# A nanobody against serine and arginine rich splicing factor 11

Much of this site on serine and arginine rich splicing factor 11 consisted of exposed hydrophobic side chains on helices, bordered by a strand and loops bearing polar groups. The chemical problem was to cover the oily surface without burying polar atoms that had no partner.

Target sequence: MNCTTNVVQVTNVSPSTTSEQMRMLFGFLGTIEELKLFPPDESPLPVTSRVCFVKFQESESVGVSQHLTNTVFVDRALIVVPFAEEGKSRAPSLMAESGPLPANRGL

Starting nanobody: QVQLQESGGGLVQPGGSLRLSCAASGLTGIILIMGWFRQAPGKEREFVAMILSSSGYTDYADSVKGRFTISRDNGKNTVYLQMDSLKPEDTAVYYCAALSTTRRGDREYLPGISWGQGTQVTVSS

Modelled complex:
Amino acid sequence: MNCTTNVVQVTNVSPSTTSEQMRMLFGFLGTIEELKLFPPDESPLPVTSRVCFVKFQESESVGVSQHLTNTVFVDRALIVVPFAEEGKSRAPSLMAESGPLPANRGL
Amino acid sequence: QVQLQESGGGLVQPGGSLRLSCAASGLTGIILIMGWFRQAPGKEREFVAMILSSSGYTDYADSVKGRFTISRDNGKNTVYLQMDSLKPEDTAVYYCAALSTTRRGDREYLPGISWGQGTQVTVSS
Repeated sequence: MNCTTNVVQVTNVSPSTTSEQMRMLFGFLGTIEELKLFPPDESPLPVTSRVCFVKFQESESVGVSQHLTNTVFVDRALIVVPFAEEGKSRAPSLMAESGPLPANRGL
Repeated sequence: QVQLQESGGGLVQPGGSLRLSCAASGLTGIILIMGWFRQAPGKEREFVAMILSSSGYTDYADSVKGRFTISRDNGKNTVYLQMDSLKPEDTAVYYCAALSTTRRGDREYLPGISWGQGTQVTVSS
């Protein structure tokens, strides 16, 4: 069975992490089509962590990016897993909120 | 401020080999990822190879798989790009890049990307 996705869910993200910092990190791993950070950068909500969803142009980038699991970014170790491939819970759609597509490997 | 210095570029015949080096200095935090990008005249910069510092996991652009190998020294301050079976299409300026943390301002460790100045690789037919 070949279960593929172009999206990763990134949890345990520092509340001080911005969407631009996430783009720098995950752009090293693949071309990003969409990226959404919750709560968003401008949100005033006091949170202890954030969740980020990253949609890549190529599904192989999902596998590459999972190697960032347990990497300390800002102040805590990230958890990176494929999203929607297993169908356990639903994330908000990424498509309506993408910025411009980055160049190859977003750097 | 992290500074990256590339070396090892030059002129080589098709089918030849070169080894690029990238040394990092001025590090006040840790390096998370190091990699190589290249830019041919009139083209956008493209990914070549990267290595994750924590696990040593490597990845490559499809166009170089099987021909190029990225590696690190034991001290993890220098990365190498071994380029074998070079083709005229590999002609470009090769840039080292690093994603690292640095100590700046009010925040202890802010992530940022540093770039080398580039080293020219020319594969003449």

Structures and binding outcomes alike came from computational prediction, and none was measured. Numbering runs sequentially along each chain, without an antibody scheme. Residues belong to the binder unless assigned to the target.

## CDR3 and the helical face

The first trial changed R to L at position 107 in CDR3, where arginine had no persistent contact with the target. The variant was predicted to bind more tightly and became the best design so far. Leucine made no lasting contact either, so any benefit was presumably indirect.

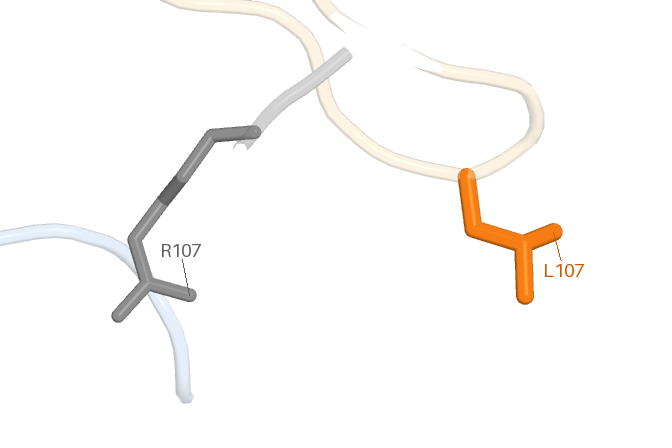
R to L at 107, old binder overlaid on the new pose, with the old side chain gray and the new orange; target residues, blue elsewhere, are too distant to appear. These views use one predicted model apiece and draw its polar contacts as dashes; the description keeps to bonds found in a majority of the models.

Next came L to G at position 107, removing that unengaged side chain. The design ranked about the same, and leucine stayed. Glycine also made no regular contact, suggesting that leucine's bulk contributed little.

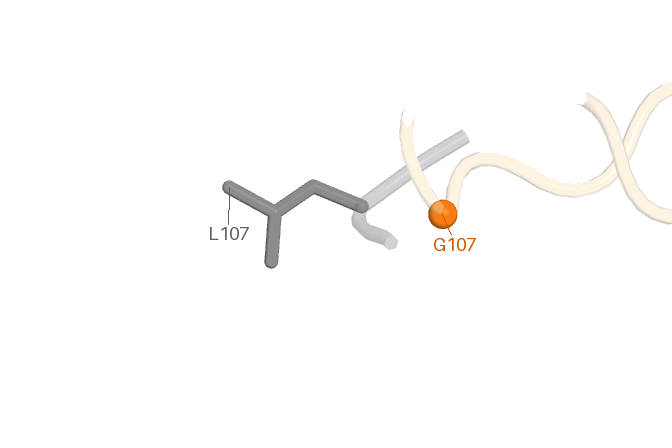
L to G at 107, old binder overlaid on the new pose, with no target residue in range.

In CDR1, I to V at position 33 shortened a side chain resting on target F28. Predicted binding was far weaker. Valine still reached target F28, as I113 now did, and Y109 gained a backbone hydrogen bond with target V74, but L99 lost target M24. The missing methyl group may have disturbed neighbouring packing.

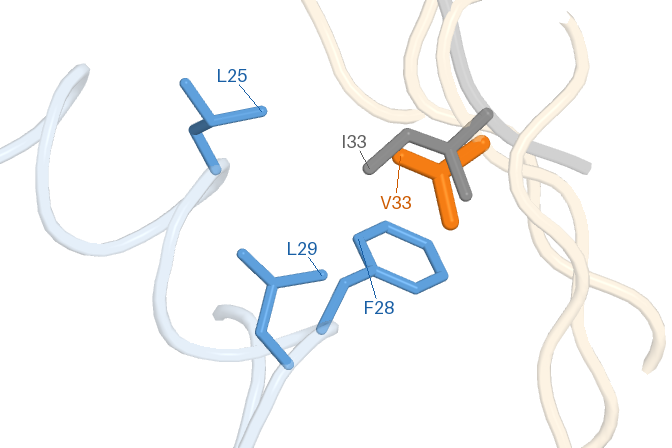
I to V at 33, beside target L25, F28 and L29.

## CDR2 and the interface margins

The edit D to I at position 59 replaced a CDR2 aspartate that formed a salt bridge with target R105. It ranked far worse. No reliable pose emerged, so lost charge pairing was only a possible cause.

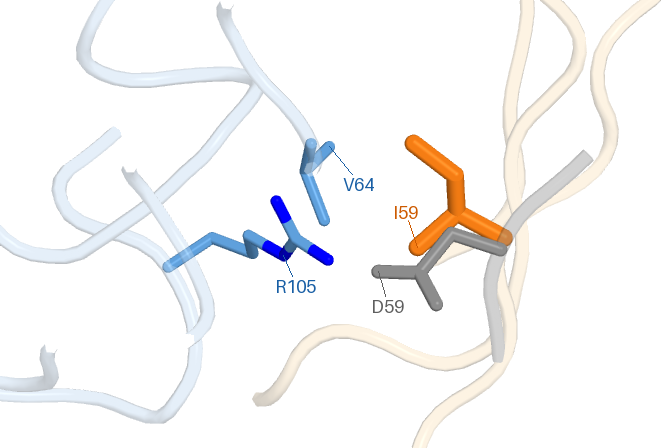
D to I at 59, overlaid on the earlier design's pose near target V64 and R105.

In CDR3, Y to V at position 109 removed a ring that only grazed target V74. The modelled interaction was essentially unchanged, and tyrosine was retained. Valine held no contact, so the ring had apparently added little.

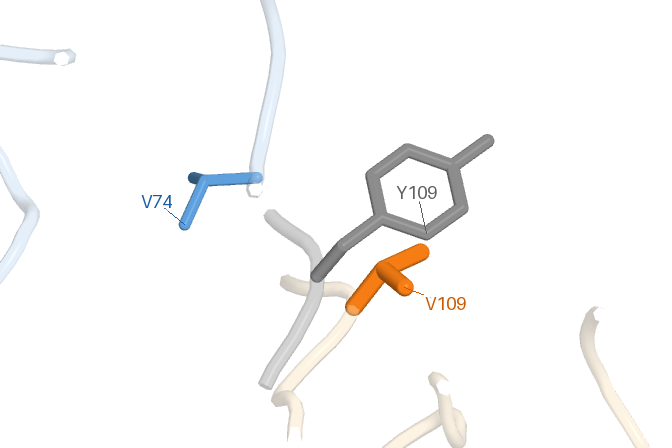
Y to V at 109, near target V74.

With S to R at position 53, a CDR2 serine that did not engage the target became large and charged. This was a poorer predicted binder. Arginine found no partner, while framework F37 lost its packing against target R105, perhaps through a shift in pose.

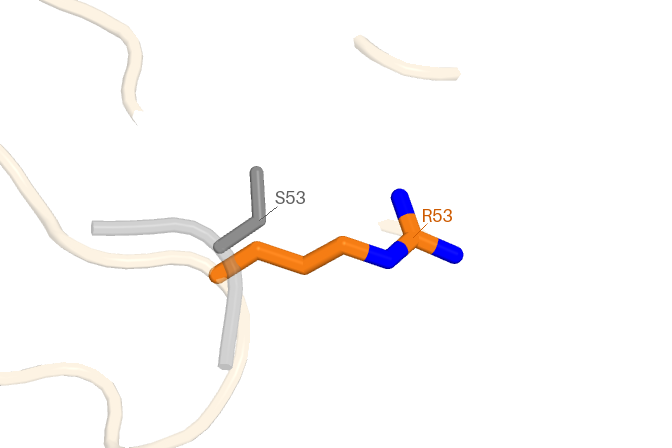
S to R at 53, with no target residue close enough to show.

Nearby, Y to L at position 57 replaced a ring lying against target V64 and H67. The modelled interaction got weaker. Leucine kept target H67 but lost target V64, although I113 picked up target F28. The broad ring probably spanned this helix better.

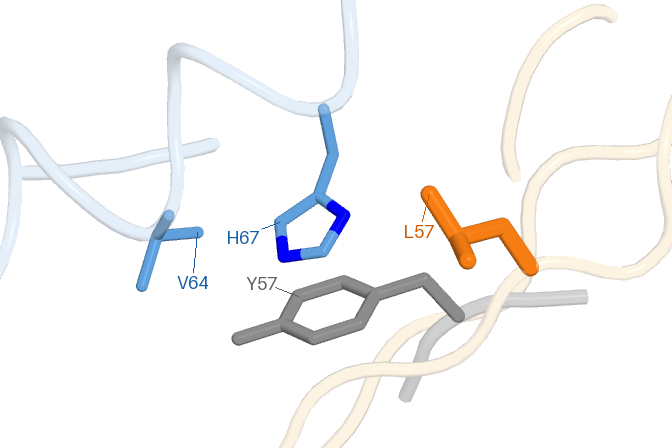
Y to L at 57, with target V64 and H67.

The same tyrosine, spanning target V64 and H67, then underwent Y to R at position 57. Predicted binding was much weaker. The pose was too uncertain to interpret, though a flexible cation would plausibly be a poor substitute for a ring on this partly hydrophobic patch.

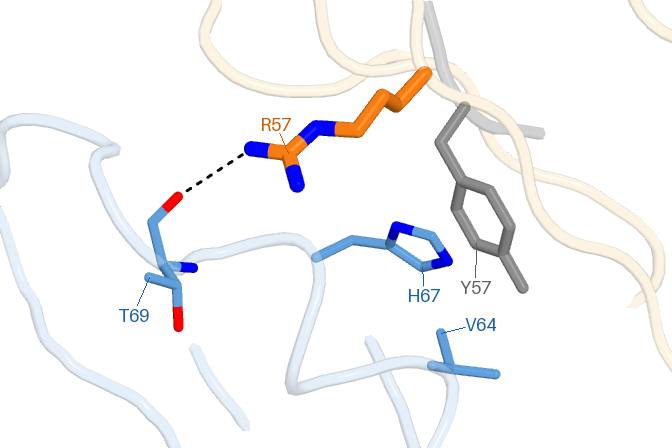
Y to R at 57, near target V64, H67 and T69.

## The strand edge and the helix beside CDR2

In CDR3, T to Q at position 101 lengthened a residue with no stable target contact. The variant ranked better and became the best design so far. Glutamine hydrogen-bonded to the backbone of target V72 and V74 and lay against target F73. L32 gained target T71 and Y109 formed a backbone hydrogen bond with target V74, while L52 lost target L68. The longer side chain probably let an amide satisfy backbone groups beyond threonine's reach.

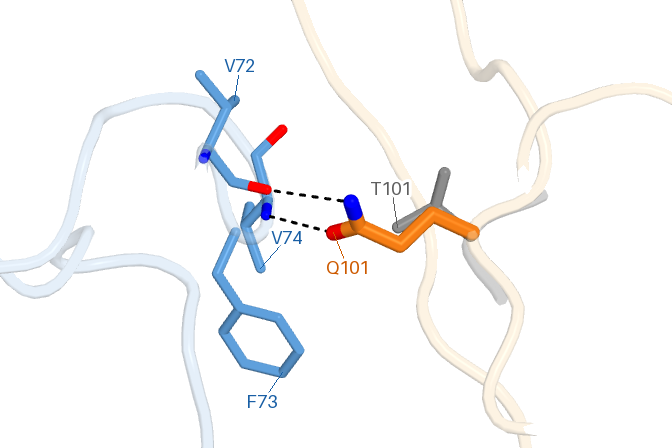
T to Q at 101, beside target V72, F73 and V74.

On that background, Y to D at position 57 again replaced the ring covering target V64 and H67. The design was predicted to bind more weakly. Aspartate touched and hydrogen-bonded to target H67, and M50 reached target V64, but these contacts apparently could not replace the aromatic surface.

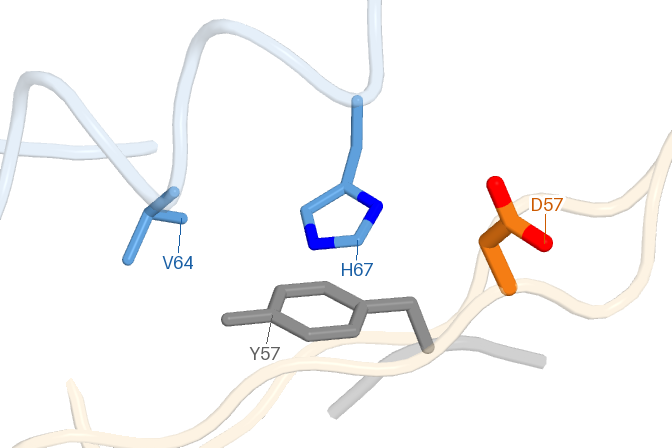
Y to D at 57, with target V64 and H67.

## CDR3 along the target's loop and helix

The edit L to G at position 107 came up again, with leucine now brushing target V74 and D75. Predicted binding was stronger, and glycine joined Q101 in the best design so far. It only skimmed target V74, so contacts did not explain the gain. Since this edit had earlier been neutral, backbone freedom may have helped only once Q101 held the loop.

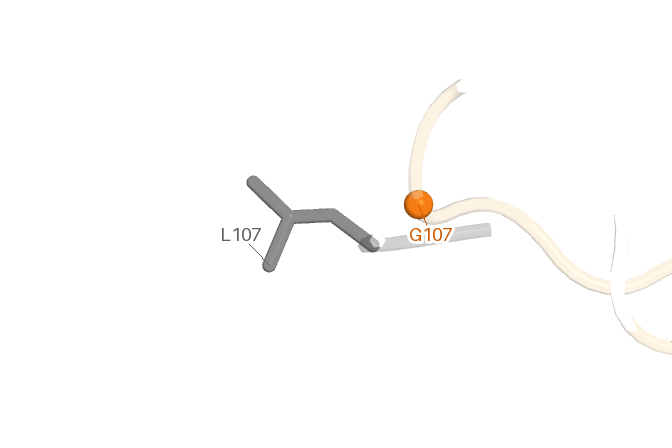
L to G at 107, with no target residue near enough to draw.

Further along, G to R at position 112 added a side chain where glycine had marginal contact with target M24. The variant ranked worse. Arginine made no closer contact and may have constrained the loop between P111 and I113, both interface residues.

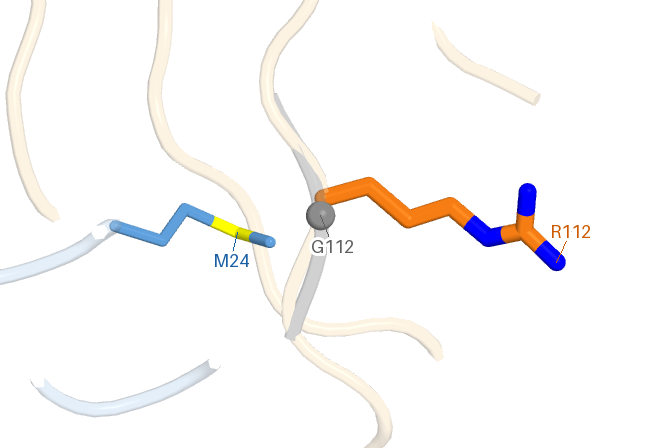
G to R at 112, near target M24.

## CDR2 and CDR1 over the helices

In CDR2, L to V at position 52 shortened a side chain leaning on target H67. The modelled interaction weakened. Valine seemed too short to maintain contact, and the gains elsewhere, a backbone hydrogen bond from R45 to target N104 and packing of I113 on target L107, did not compensate.

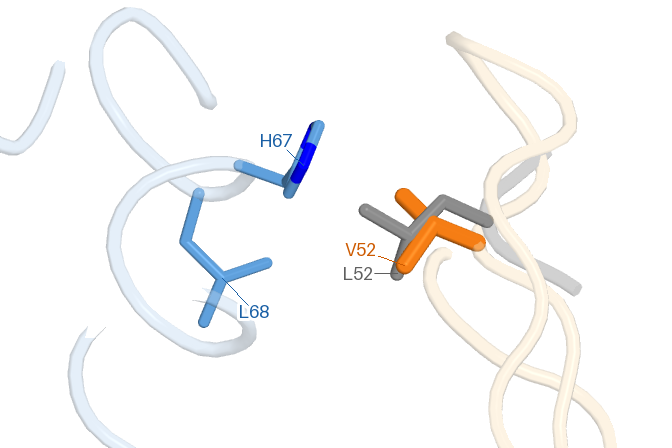
L to V at 52, with target H67 and L68.

The following trial made D to Y at position 59, where aspartate now rested on target V64 without its earlier salt bridge. The result was a poorer predicted binder. Tyrosine lay against target E60 and V64, but M50 lost target F28. Together with the isoleucine result, this suggested a preference for a small polar residue.

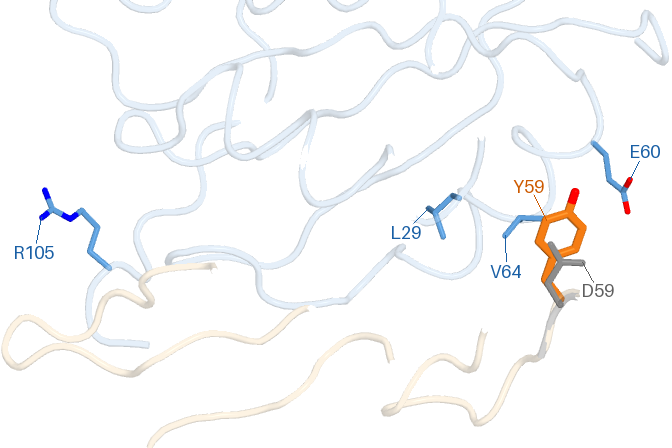
D to Y at 59, among target L29, E60, V64 and R105.

The edit M to G at position 50 removed a CDR2 side chain covering target F28 and L29. It ranked worse. Glycine scarcely reached target F28, probably leaving a hollow, even though I33 gained target L29 and F47 gained target F28. D62 also came near the like-charged target E58.

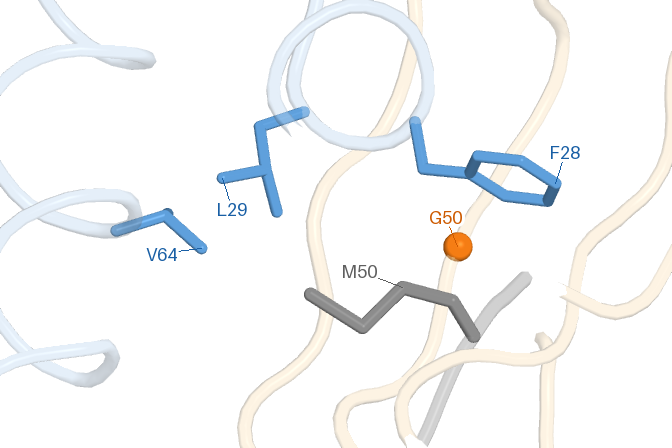
M to G at 50, beside target F28, L29 and V64.

In CDR1, I to F at position 33 enlarged the side chain seated on target F28. The variant was predicted to bind far more weakly. Phenylalanine touched target L25, F28, L29 and L68, while F37 gained target G106 and R45 a backbone hydrogen bond to target N104. However, M50 lost target F28. Since valine had also fared badly, exact shape probably mattered more than wider contact.

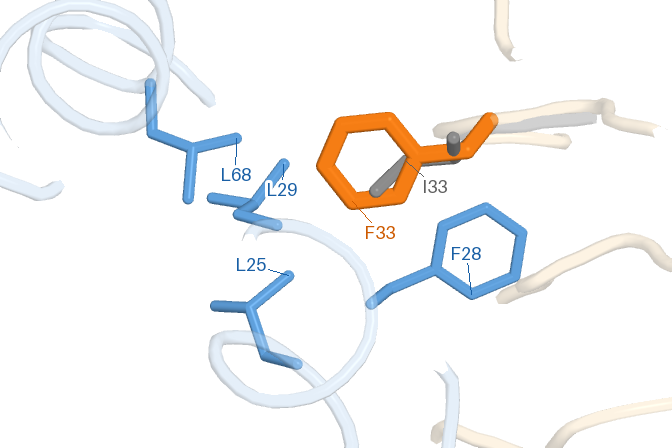
I to F at 33, among target L25, F28, L29 and L68.

## Around the strand and back to the helical face

Next door, L to S at position 32 replaced a leucine lying on target T71 and F73. Predicted binding hardly changed, and leucine was kept. Serine made no sustained contact, but S54 gained a hydrogen bond to target T71, possibly offsetting the loss.

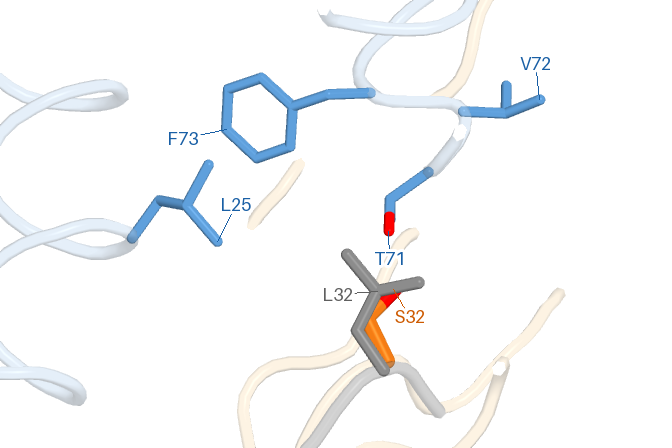
L to S at 32, near target L25, T71, V72 and F73.

In CDR3, E to L at position 108 replaced a glutamate that hydrogen-bonded to target S16, touched target V74 and sat near the negative charge of target D75. It ranked about the same, so glutamate remained. Leucine packed against target V74 and D75, R45 gained a backbone hydrogen bond to target N104, and I113 reached target L107. Relief of repulsion may have balanced the lost bond to target S16.

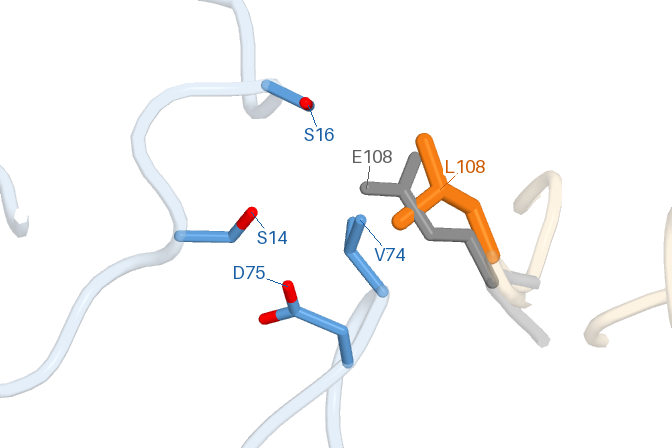
E to L at 108, with target S14, S16, V74 and D75.

The edit L to A at position 99 trimmed a CDR3 side chain nestled against target M24, L25 and F28. The modelled interaction got weaker. Alanine retained only target F28, probably leaving the hydrophobic patch underfilled. D59 also approached the like-charged target E60, and E108 pressed against target D75.

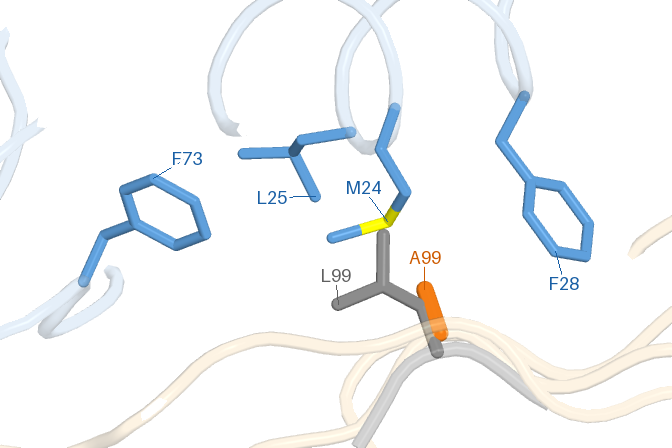
L to A at 99, beside target M24, L25, F28 and F73.

## What this target wants

The best design overall carried T to Q at position 101 and R to G at position 107, the latter by way of leucine. It ranked far better than the start, and its interface was predicted with confidence.

Final nanobody: QVQLQESGGGLVQPGGSLRLSCAASGLTGIILIMGWFRQAPGKEREFVAMILSSSGYTDYADSVKGRFTISRDNGKNTVYLQMDSLKPEDTAVYYCAALSQTRRGDGEYLPGISWGQGTQVTVSS

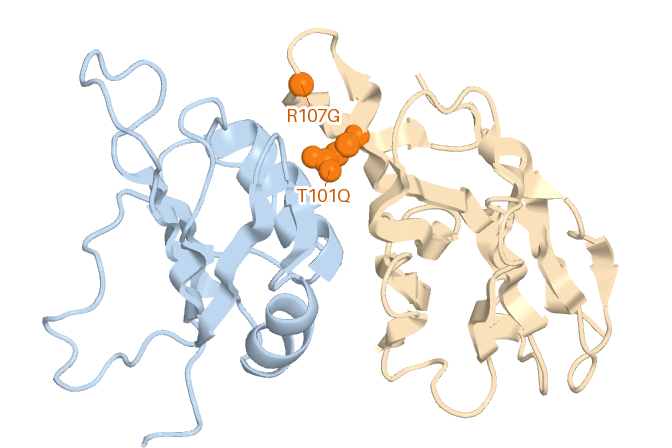
The final complex, target pale blue and binder pale orange, with side chains that differ from the start as orange spheres.

The predictions favored closely fitted hydrophobic side chains around target M24, L25, F28 and L29: isoleucine at 33, methionine at 50 and leucine at 99, supported by F37 and I113, which were never varied. Against target V64 and H67, they favored an aromatic ring at 57, leucine's reach at 52 and a small polar aspartate at 59. The backbone of target V72 and V74 suited a long hydrogen-bonding side chain, glutamine at 101, and with that in place glycine was preferred at 107.

Positions 32, 108 and 109 tolerated the substitutions tried. The predictions argued against shrinking the hydrophobic core residues, enlarging position 33, placing hydrophobic bulk at 59, or introducing arginine at 53, 57 or 112.